The target, an N-acetyltransferase domain-containing protein from the Terrabacteria group: MVGGVVVQIDLETKRNSLDLLFVDGNHKGKDLGLTIWQAIEQAYPDTEVWETHTPYFEVRNIHFYVNKCGFQIVEFFNPAHPMEHVPNFPDAELFFRFEKRMK

The starting binder, a nanobody: EVQLVESGGGLVQTGGSLRLSCTASGSIIRFMKMGWYRQVPGTQYELVAGIGRFGKISYEDSVKGRFTISRDNAKNTLYLQMNSLKPEDTGMYYCAGYEIHRRKTSWGQGTQVTVSS

Structure prediction before any mutation:
Amino acid sequence: MVGGVVVQIDLETKRNSLDLLFVDGNHKGKDLGLTIWQAIEQAYPDTEVWETHTPYFEVRNIHFYVNKCGFQIVEFFNPAHPMEHVPNFPDAELFFRFEKRMK
Amino acid sequence: EVQLVESGGGLVQTGGSLRLSCTASGSIIRFMKMGWYRQVPGTQYELVAGIGRFGKISYEDSVKGRFTISRDNAKNTLYLQMNSLKPEDTGMYYCAGYEIHRRKTSWGQGTQVTVSS
């Protein structure tokens, strides 16, 4: 089973980002995904907050982050609540922002 | 910090083509909301084409069918293919990127596109 993870580590703020977590192959790998995530948490023990994002329709990712990893949905980007600040950039993407407070 | 460097501008005749490039450093463009903007002197920036964090593409109406935005994640580079260029496409073209996590917009220095009649 092959998987991957991409994170951004901010040593100054201790607010780190999980940009991508996937499990390759024909298997669901719910247990492997959580095992990978737990290893990442242990590798960066000084983290104060982890952040991640996923499109609103990715219900399996939402379940995984909230119910398996312990993230909370803290923001929903949509036309009534768009991301800022590039001039005149229509925000057509609908997605959730998640946080997990570690300390 | 994120740095964006544009290239590919120049002088071209009406009906010609140009391909703009924007190479990023200090971040991975796959995870950015990015766009190409242009400015005619004395006006505000206008979005020409954009690509969202999860891949949704938008175009200004006047460029639909003529311009194509794309990105090459391996080269960390955003492109704007501009075909069937018109004199009204003349302007300074800027690459901009927004990292959701950092909540900060980065801008390139711009590349001039001039379309002669």
């Amino acid at each position: 089973m092959v998987g991957g993870v991409v994170v951004q580590i901010d040593l100054e703020t201790k607010r780190n980002s999980l940009d991508l977590l996937f499990v390759d192959g024909n298997h669901k790998g719910k247990d492997l995904g959580l095992t990978i995530w737990q290893a990442i948490e242990q590798a960066y023990p000084d983290t104060e907050v982890w952040e991640t994002h996923t499109p609103y329709f990715e219900v399996r990712n939402i379940h995984f982050y909230v119910n398996k990893c312990g993230f909370q949905i803290v923001e929903f980007f949509n036309p009534a609540h768009p991301m800022e600040h590039v001039p005149n950039f229509p925000d057509a993407e609908l997605f959730f922002r998640f946080e997990k407070r570690m300390k | 910090e994120v740095q964006l460097v544009e290239s590919g501008g120049g002088l071209v005749q009406t009906g010609g083509s140009l391909r703009l490039s924007c190479t990023a450093s200090g971040s991975i463009i796959r995870f950015m909301k990015m766009g190409w903007y242009r400015q005619v002197p004395g006006t505000q920036y206008e979005l020409v084409a954009g690509i969202g964090r999860f891949g949704k593409i938008s175009y200004e109406d006047s460029v639909k069918g003529r311009f194509t935005i794309s990105r090459d994640n391996a080269k960390n580079t955003l492109y704007l293919q501009m075909n069937s260029l018109k004199p009204e496409d003349t302007g300074m073209y800027y690459c901009a990127g927004y990292e959701i996590h950092r909540r900060k917009t980065s801008w390139g220095q711009g590349t001039q596109v001039t379309v002669s009649s």

The site combines target strands, carrying Asp19, His53 and Phe95, with a loop from Met83 to Glu93. Numbering is sequential along each chain, not an antibody scheme. All structures and outcomes here are computed predictions, untested by experiment. Each mutant is built on and compared with the reference, the best design so far.

## Mutant 1

What does a bulkier CDR3 residue, T105W, do?

Result: Predicted binding is about unchanged. Thr105 only grazes target Val86, whereas tryptophan rests against Val86 and Phe89. Losses elsewhere, including binder Lys33's salt bridge to target Asp91, may offset this. Thr105 stays.

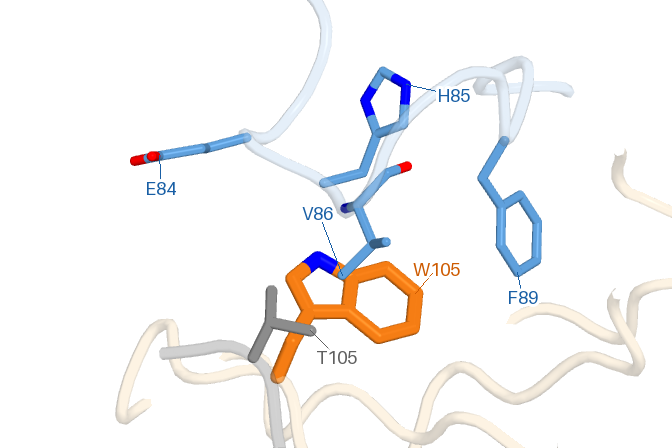
T105W, with the old side chain gray, the new one orange, and target residues including Val86 and Phe89 blue. In every panel, a dashed line is a polar contact in that particular model; the text follows the consensus of the predictions, so the two can differ.

## Mutant 2

Can a small amide replace a CDR3 ring, as in Y98N?

Result: This is a poorer predicted binder. Tyr98 lies against target Met83 and Glu84 and hydrogen-bonds to the latter's backbone. The mutant cannot be placed reliably; asparagine is probably too short to substitute.

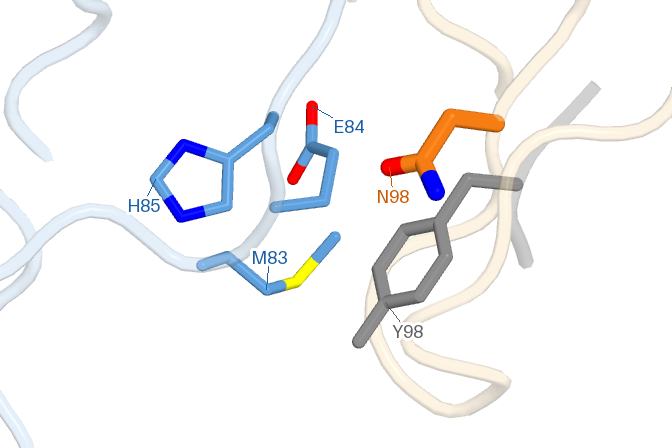
Y98N beside target Met83, Glu84 and His85.

## Mutant 3

How does G50S/I100V/T105R fare?

Result: It is a much poorer predicted binder, with no dependable pose. Binder Gly50 and Thr105 hardly reach the target, while Ile100 nestles against target His53, Met83 and Phe95. Trimming it is one possible cause among three.

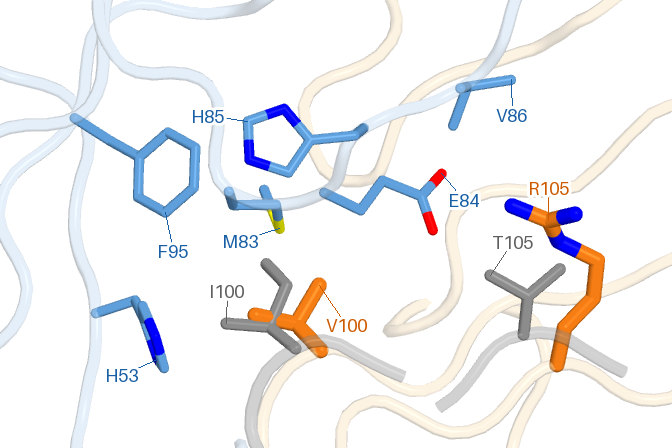
I100V/T105R near target His53, Met83, Val86 and Phe95.

## Mutant 4

What happens when F54A removes a CDR2 ring?

Result: Predicted binding is far poorer, and the placement uncertain. Phe54 covers target His53, Thr54, Pro55, Glu93 and Phe95, a surface that alanine's methyl presumably cannot fill.

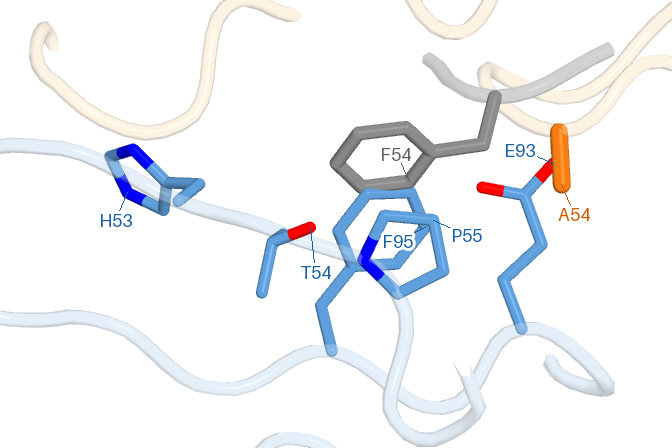
F54A beside target His53, Pro55 and Phe95.

## Mutant 5

What about shortening two side chains with K56G/I100V?

Result: The pair gives a much poorer predicted binder of unclear orientation. Binder Lys56 leans on target Ala92 and Glu93, and Ile100 supplies nonpolar packing. This mutant alone cannot separate the two edits.

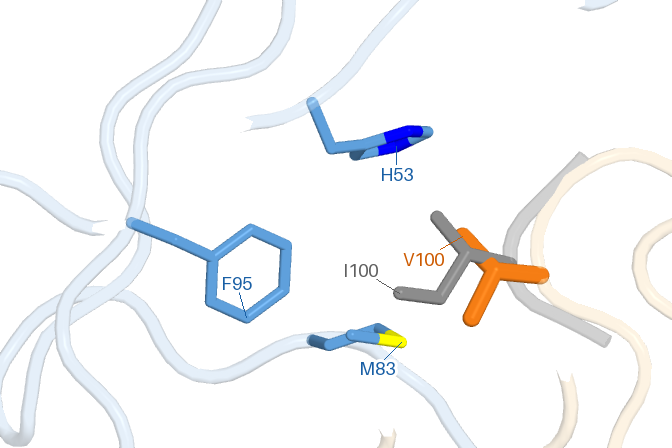
I100V beside target His53, Met83 and Phe95.

## Mutant 6

What follows from the more hydrophobic set F31L/K33Y/R53I?

Result: A poorer predicted binder emerges, its contacts unresolved. In the reference, Phe31 touches target Val6, Asp19 and Leu20, Lys33 pairs with target Asp91, and Arg53 bonds to target Asp19's backbone. Removing positive charges near these acids may contribute.

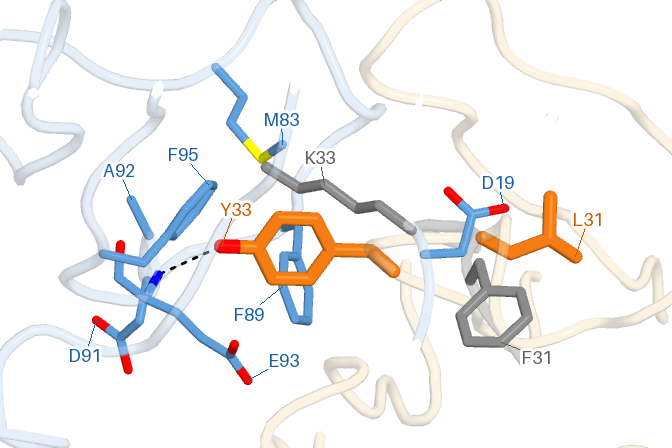
F31L/K33Y near target Asp19, Phe89 and Asp91.

## Mutant 7

How do the polar edits K33S/F54Y/E99N compare?

Result: They make a far poorer predicted binder. The binder gives up Lys33's charge, adds a hydroxyl to the well-packed Phe54 and alters Glu99, which only skims target Gln8. Without a trustworthy structure, the cause stays open.

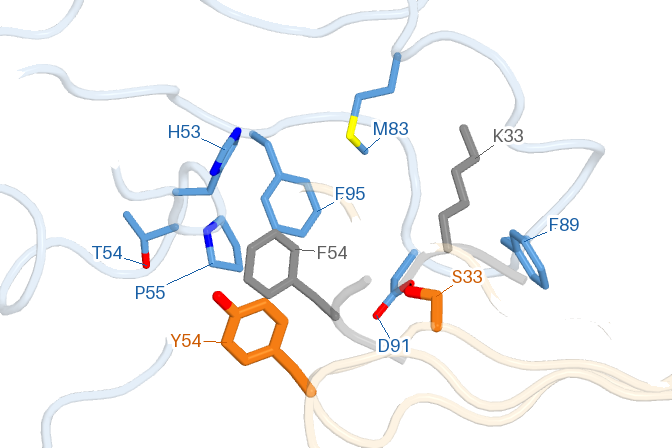
K33S/F54Y near target His53, Asp91 and Phe95.

## Mutant 8

Does R102P, at the interface's edge, matter?

Result: The mutant is a poorer predicted binder, with no settled position. Arg102 merely brushes target Gln8, so contacts explain little. Proline may distort CDR3 by restricting its backbone.

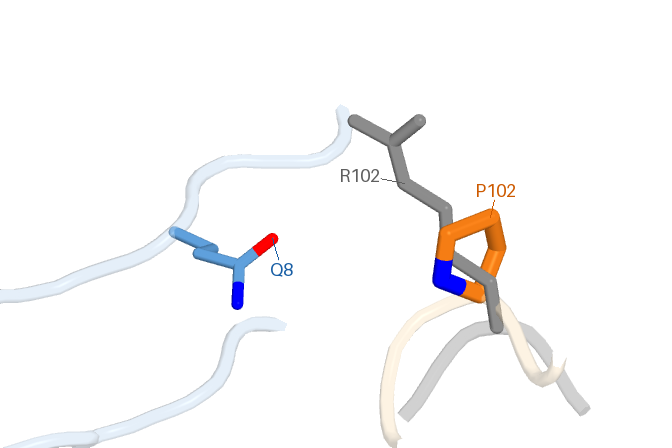
R102P beside target Gln8.

## Mutant 9

Do the small, branched side chains of R53T/F54V suit CDR2?

Result: Binding is predicted to be much poorer. The new geometry is uncertain, but valine, like alanine, probably cannot replace the ring, and threonine may fall short of target Asp19.

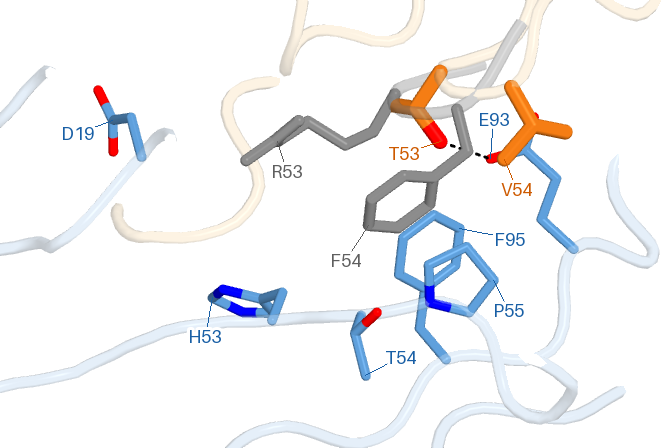
R53T/F54V near target Asp19, Pro55 and Phe95.

## Mutant 10

What comes of removing two arginines with R53L/R102G?

Result: This design is a poorer predicted binder. Leu53 meets target Phe95 but lacks arginine's bond to target Asp19, and Gly102 makes no lasting contact. Binder Gly55 and Lys56 lose their backbone bonds to target Glu93, suggesting a loosened CDR2.

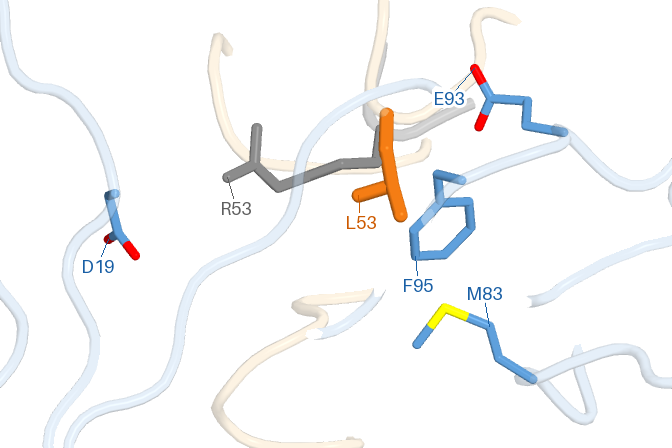
R53L near target Asp19, Glu93 and Phe95.

## Mutant 11

What if M34I/Y98A/I100F redistributes the binder's bulk?

Result: It becomes a far poorer predicted binder that cannot be confidently positioned. Binder Met34 scarcely touches the target, so the missing Tyr98 ring or crowding by Phe100 seems a likelier cause.

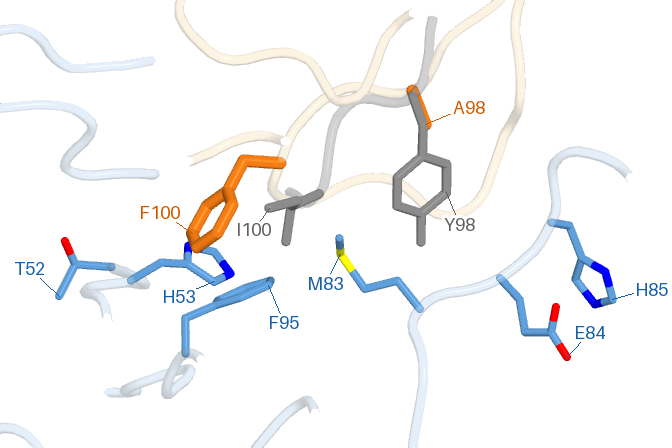
Y98A/I100F laid onto the earlier design's pose, near target His53, Met83 and Glu84.

## Mutant 12

What does K56G do alone?

Result: It yields a better predicted binder, which becomes the reference. Gly56 keeps the backbone bond to target Glu93 but sheds lysine's other contacts. These losses do not explain the gain; glycine may ease the CDR2 turn. The comparison also points to I100V as the harmful edit in mutant 5.

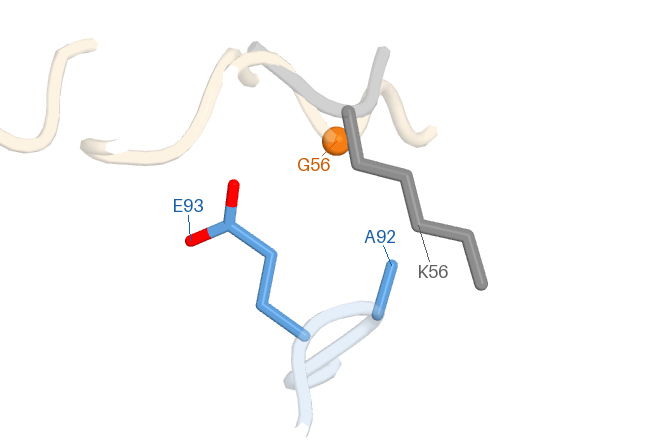
K56G beside target Ala92 and Glu93.

## Mutant 13

How does a more polar CDR1, F31H/G35N, behave?

Result: It makes a much poorer predicted binder, with no clear binding mode. Histidine may suit target Val6 and Leu20 less than phenylalanine does, or binder Asn35 may crowd a spot where glycine just reaches target Phe89.

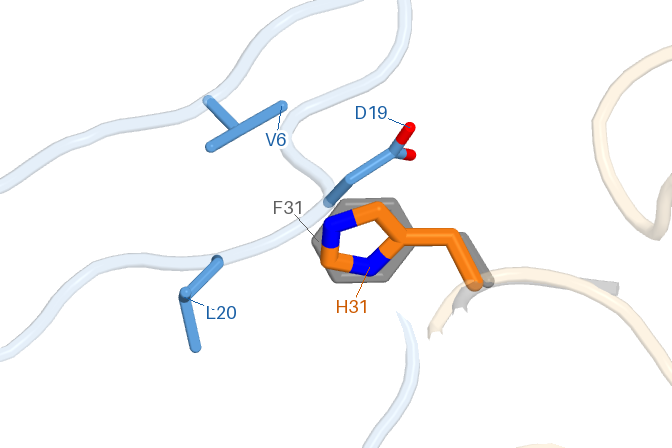
F31H beside target Val6, Asp19 and Leu20.

## Mutant 14

Can charge and ring trade places through F31K/K33W?

Result: The mutant is a comparable predicted binder, and the reference stands. Lys31 exchanges packing against target Val6 and Leu20 for a salt bridge to Asp19. Trp33 spreads beyond target Phe89 to Met83 and Phe95 and bonds to Glu93. Losses elsewhere, including binder Arg103's salt bridge, may cancel these gains.

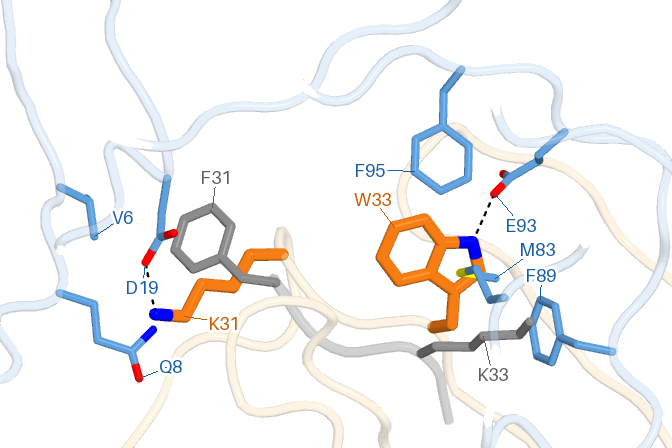
F31K/K33W near target Asp19, Met83, Phe89 and Glu93.

## Mutant 15

What do the conservative edits I29V/R53K/F54Y add up to?

Result: Together they give a better predicted binder, and all are carried forward. Val29, unlike isoleucine, settles against target Val6 and Leu20. Binder Phe31 lets go while Arg30 and Met32 engage, suggesting that CDR1 rearranges. Lys53 retains the bond to target Asp19, and Tyr54 bonds to target His53's backbone, though both lose backbone bonds to target Glu93. No single edit can be credited.

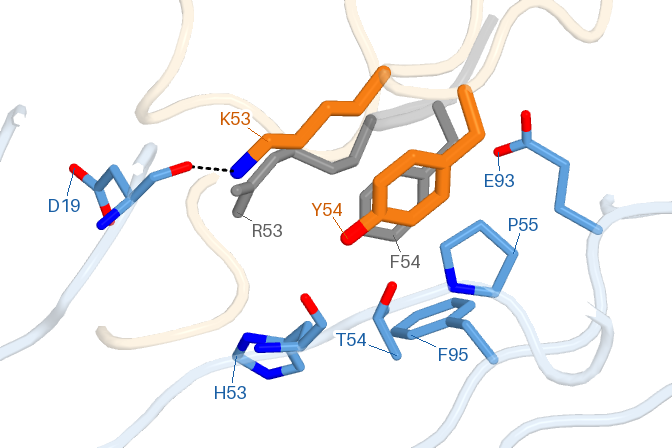
R53K/F54Y near target Asp19, His53 and Glu93.

## Mutant 16

What happens when G50S/G52L gives two CDR2 positions side chains?

Result: Predicted binding is poorer. The glycines make only glancing contact, whereas both replacements press on target Phe89, and Leu52 also on target Glu93. Binder Lys33 loses its salt bridge to that glutamate, which may outweigh the added packing.

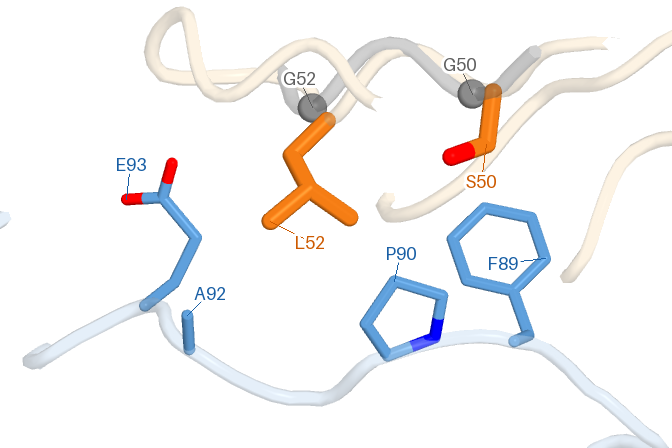
G50S/G52L near target Phe89 and Glu93.

## Mutant 17

Where does S58N/Y98H leave the design?

Result: It is about as good a predicted binder, and neither edit is kept. Binder position 58 remains peripheral. His98 keeps target Val86 and gains Phe89, giving up tyrosine's contacts with Met83 through His85. New bonds from binder Glu99 may compensate.

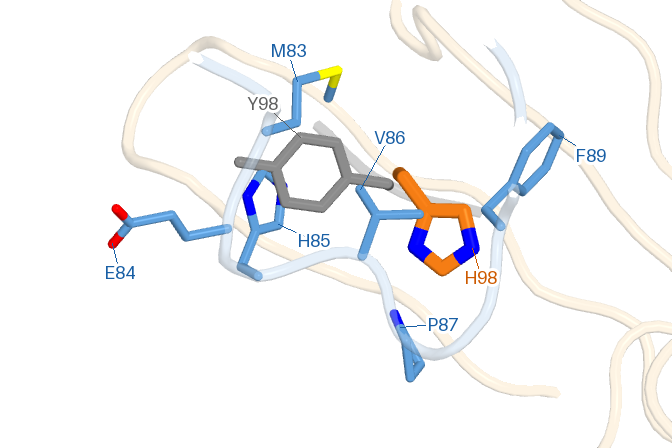
Y98H near target Met83, Val86 and Phe89.

## Mutant 18

How does the interface respond to G55P/H101Y?

Result: The outcome is a far poorer predicted binder. Proline has no backbone NH, and Gly55's bond to target Glu93 disappears. Tyr101 bonds to target His53 but forfeits histidine's hydrogen bonds to target Arg15 and Glu51. Either edit could be responsible.

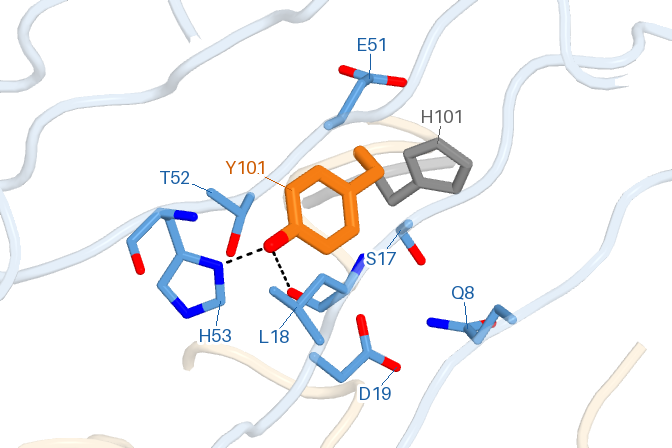
H101Y near target Ser17, Glu51 and His53.

## Mutant 19

What does K33R/Y54F change?

Result: This is a better predicted binder and the new reference. Arg33 preserves lysine's salt bridges to target Asp91 and Glu93 and adds packing against Glu93, perhaps through its broad guanidinium group. Binder Phe54 trades tyrosine's hydrogen bond for packing against target His53. Their separate contributions are unknown.

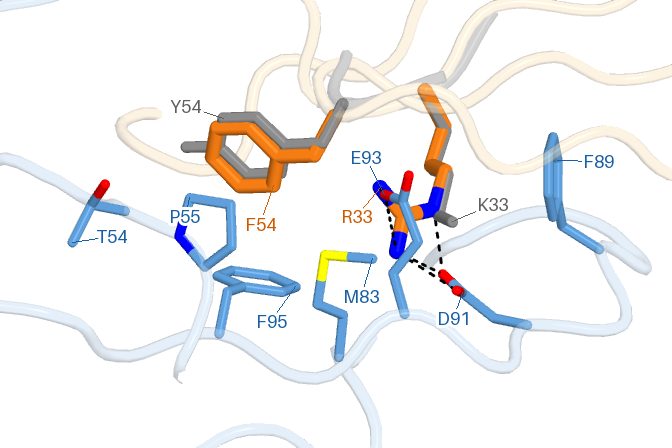
K33R/Y54F near target Pro55, Asp91, Glu93 and Phe95.

## The design and its lessons

The best design overall, I29V/K33R/R53K/K56G, is a far better predicted binder than the start and has a confidently modelled interface: EVQLVESGGGLVQTGGSLRLSCTASGSIVRFMRMGWYRQVPGTQYELVAGIGKFGGISYEDSVKGRFTISRDNAKNTLYLQMNSLKPEDTGMYYCAGYEIHRRKTSWGQGTQVTVSS

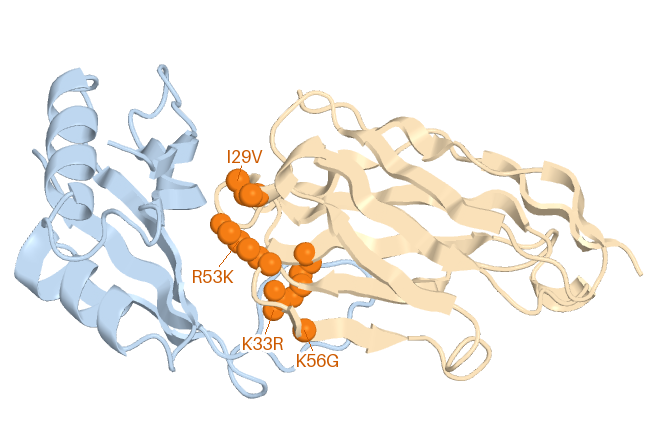
The final complex, target pale blue and binder pale orange, with side chains that differ from the start as orange spheres.

The predictions favor a nonpolar core over target His53, Met83 and Phe95, built from an aromatic ring at binder position 54, isoleucine at 100 and Met32. Beside it, binder Arg33 pairs with target Asp91 and Glu93, although a mutant carrying tryptophan there holds level. Binder Tyr98 and framework residues Tyr37, Leu47 and Trp107 line the target loop.

Around this core, the favored design hydrogen-bonds through Lys53 to target Asp19, through His101 to target Arg15 and Glu51, and through the Gly55 and Gly56 backbones to target Glu93, while Val29 covers target Val6 and Leu20.

The predictions argue against small side chains at binder positions 54 and 98, valine at 100 and proline at 102. Less conclusively, since those edits come in combinations, they disfavor uncharged residues at 53 and replacing the glycines at 35, 50, 52 or 55.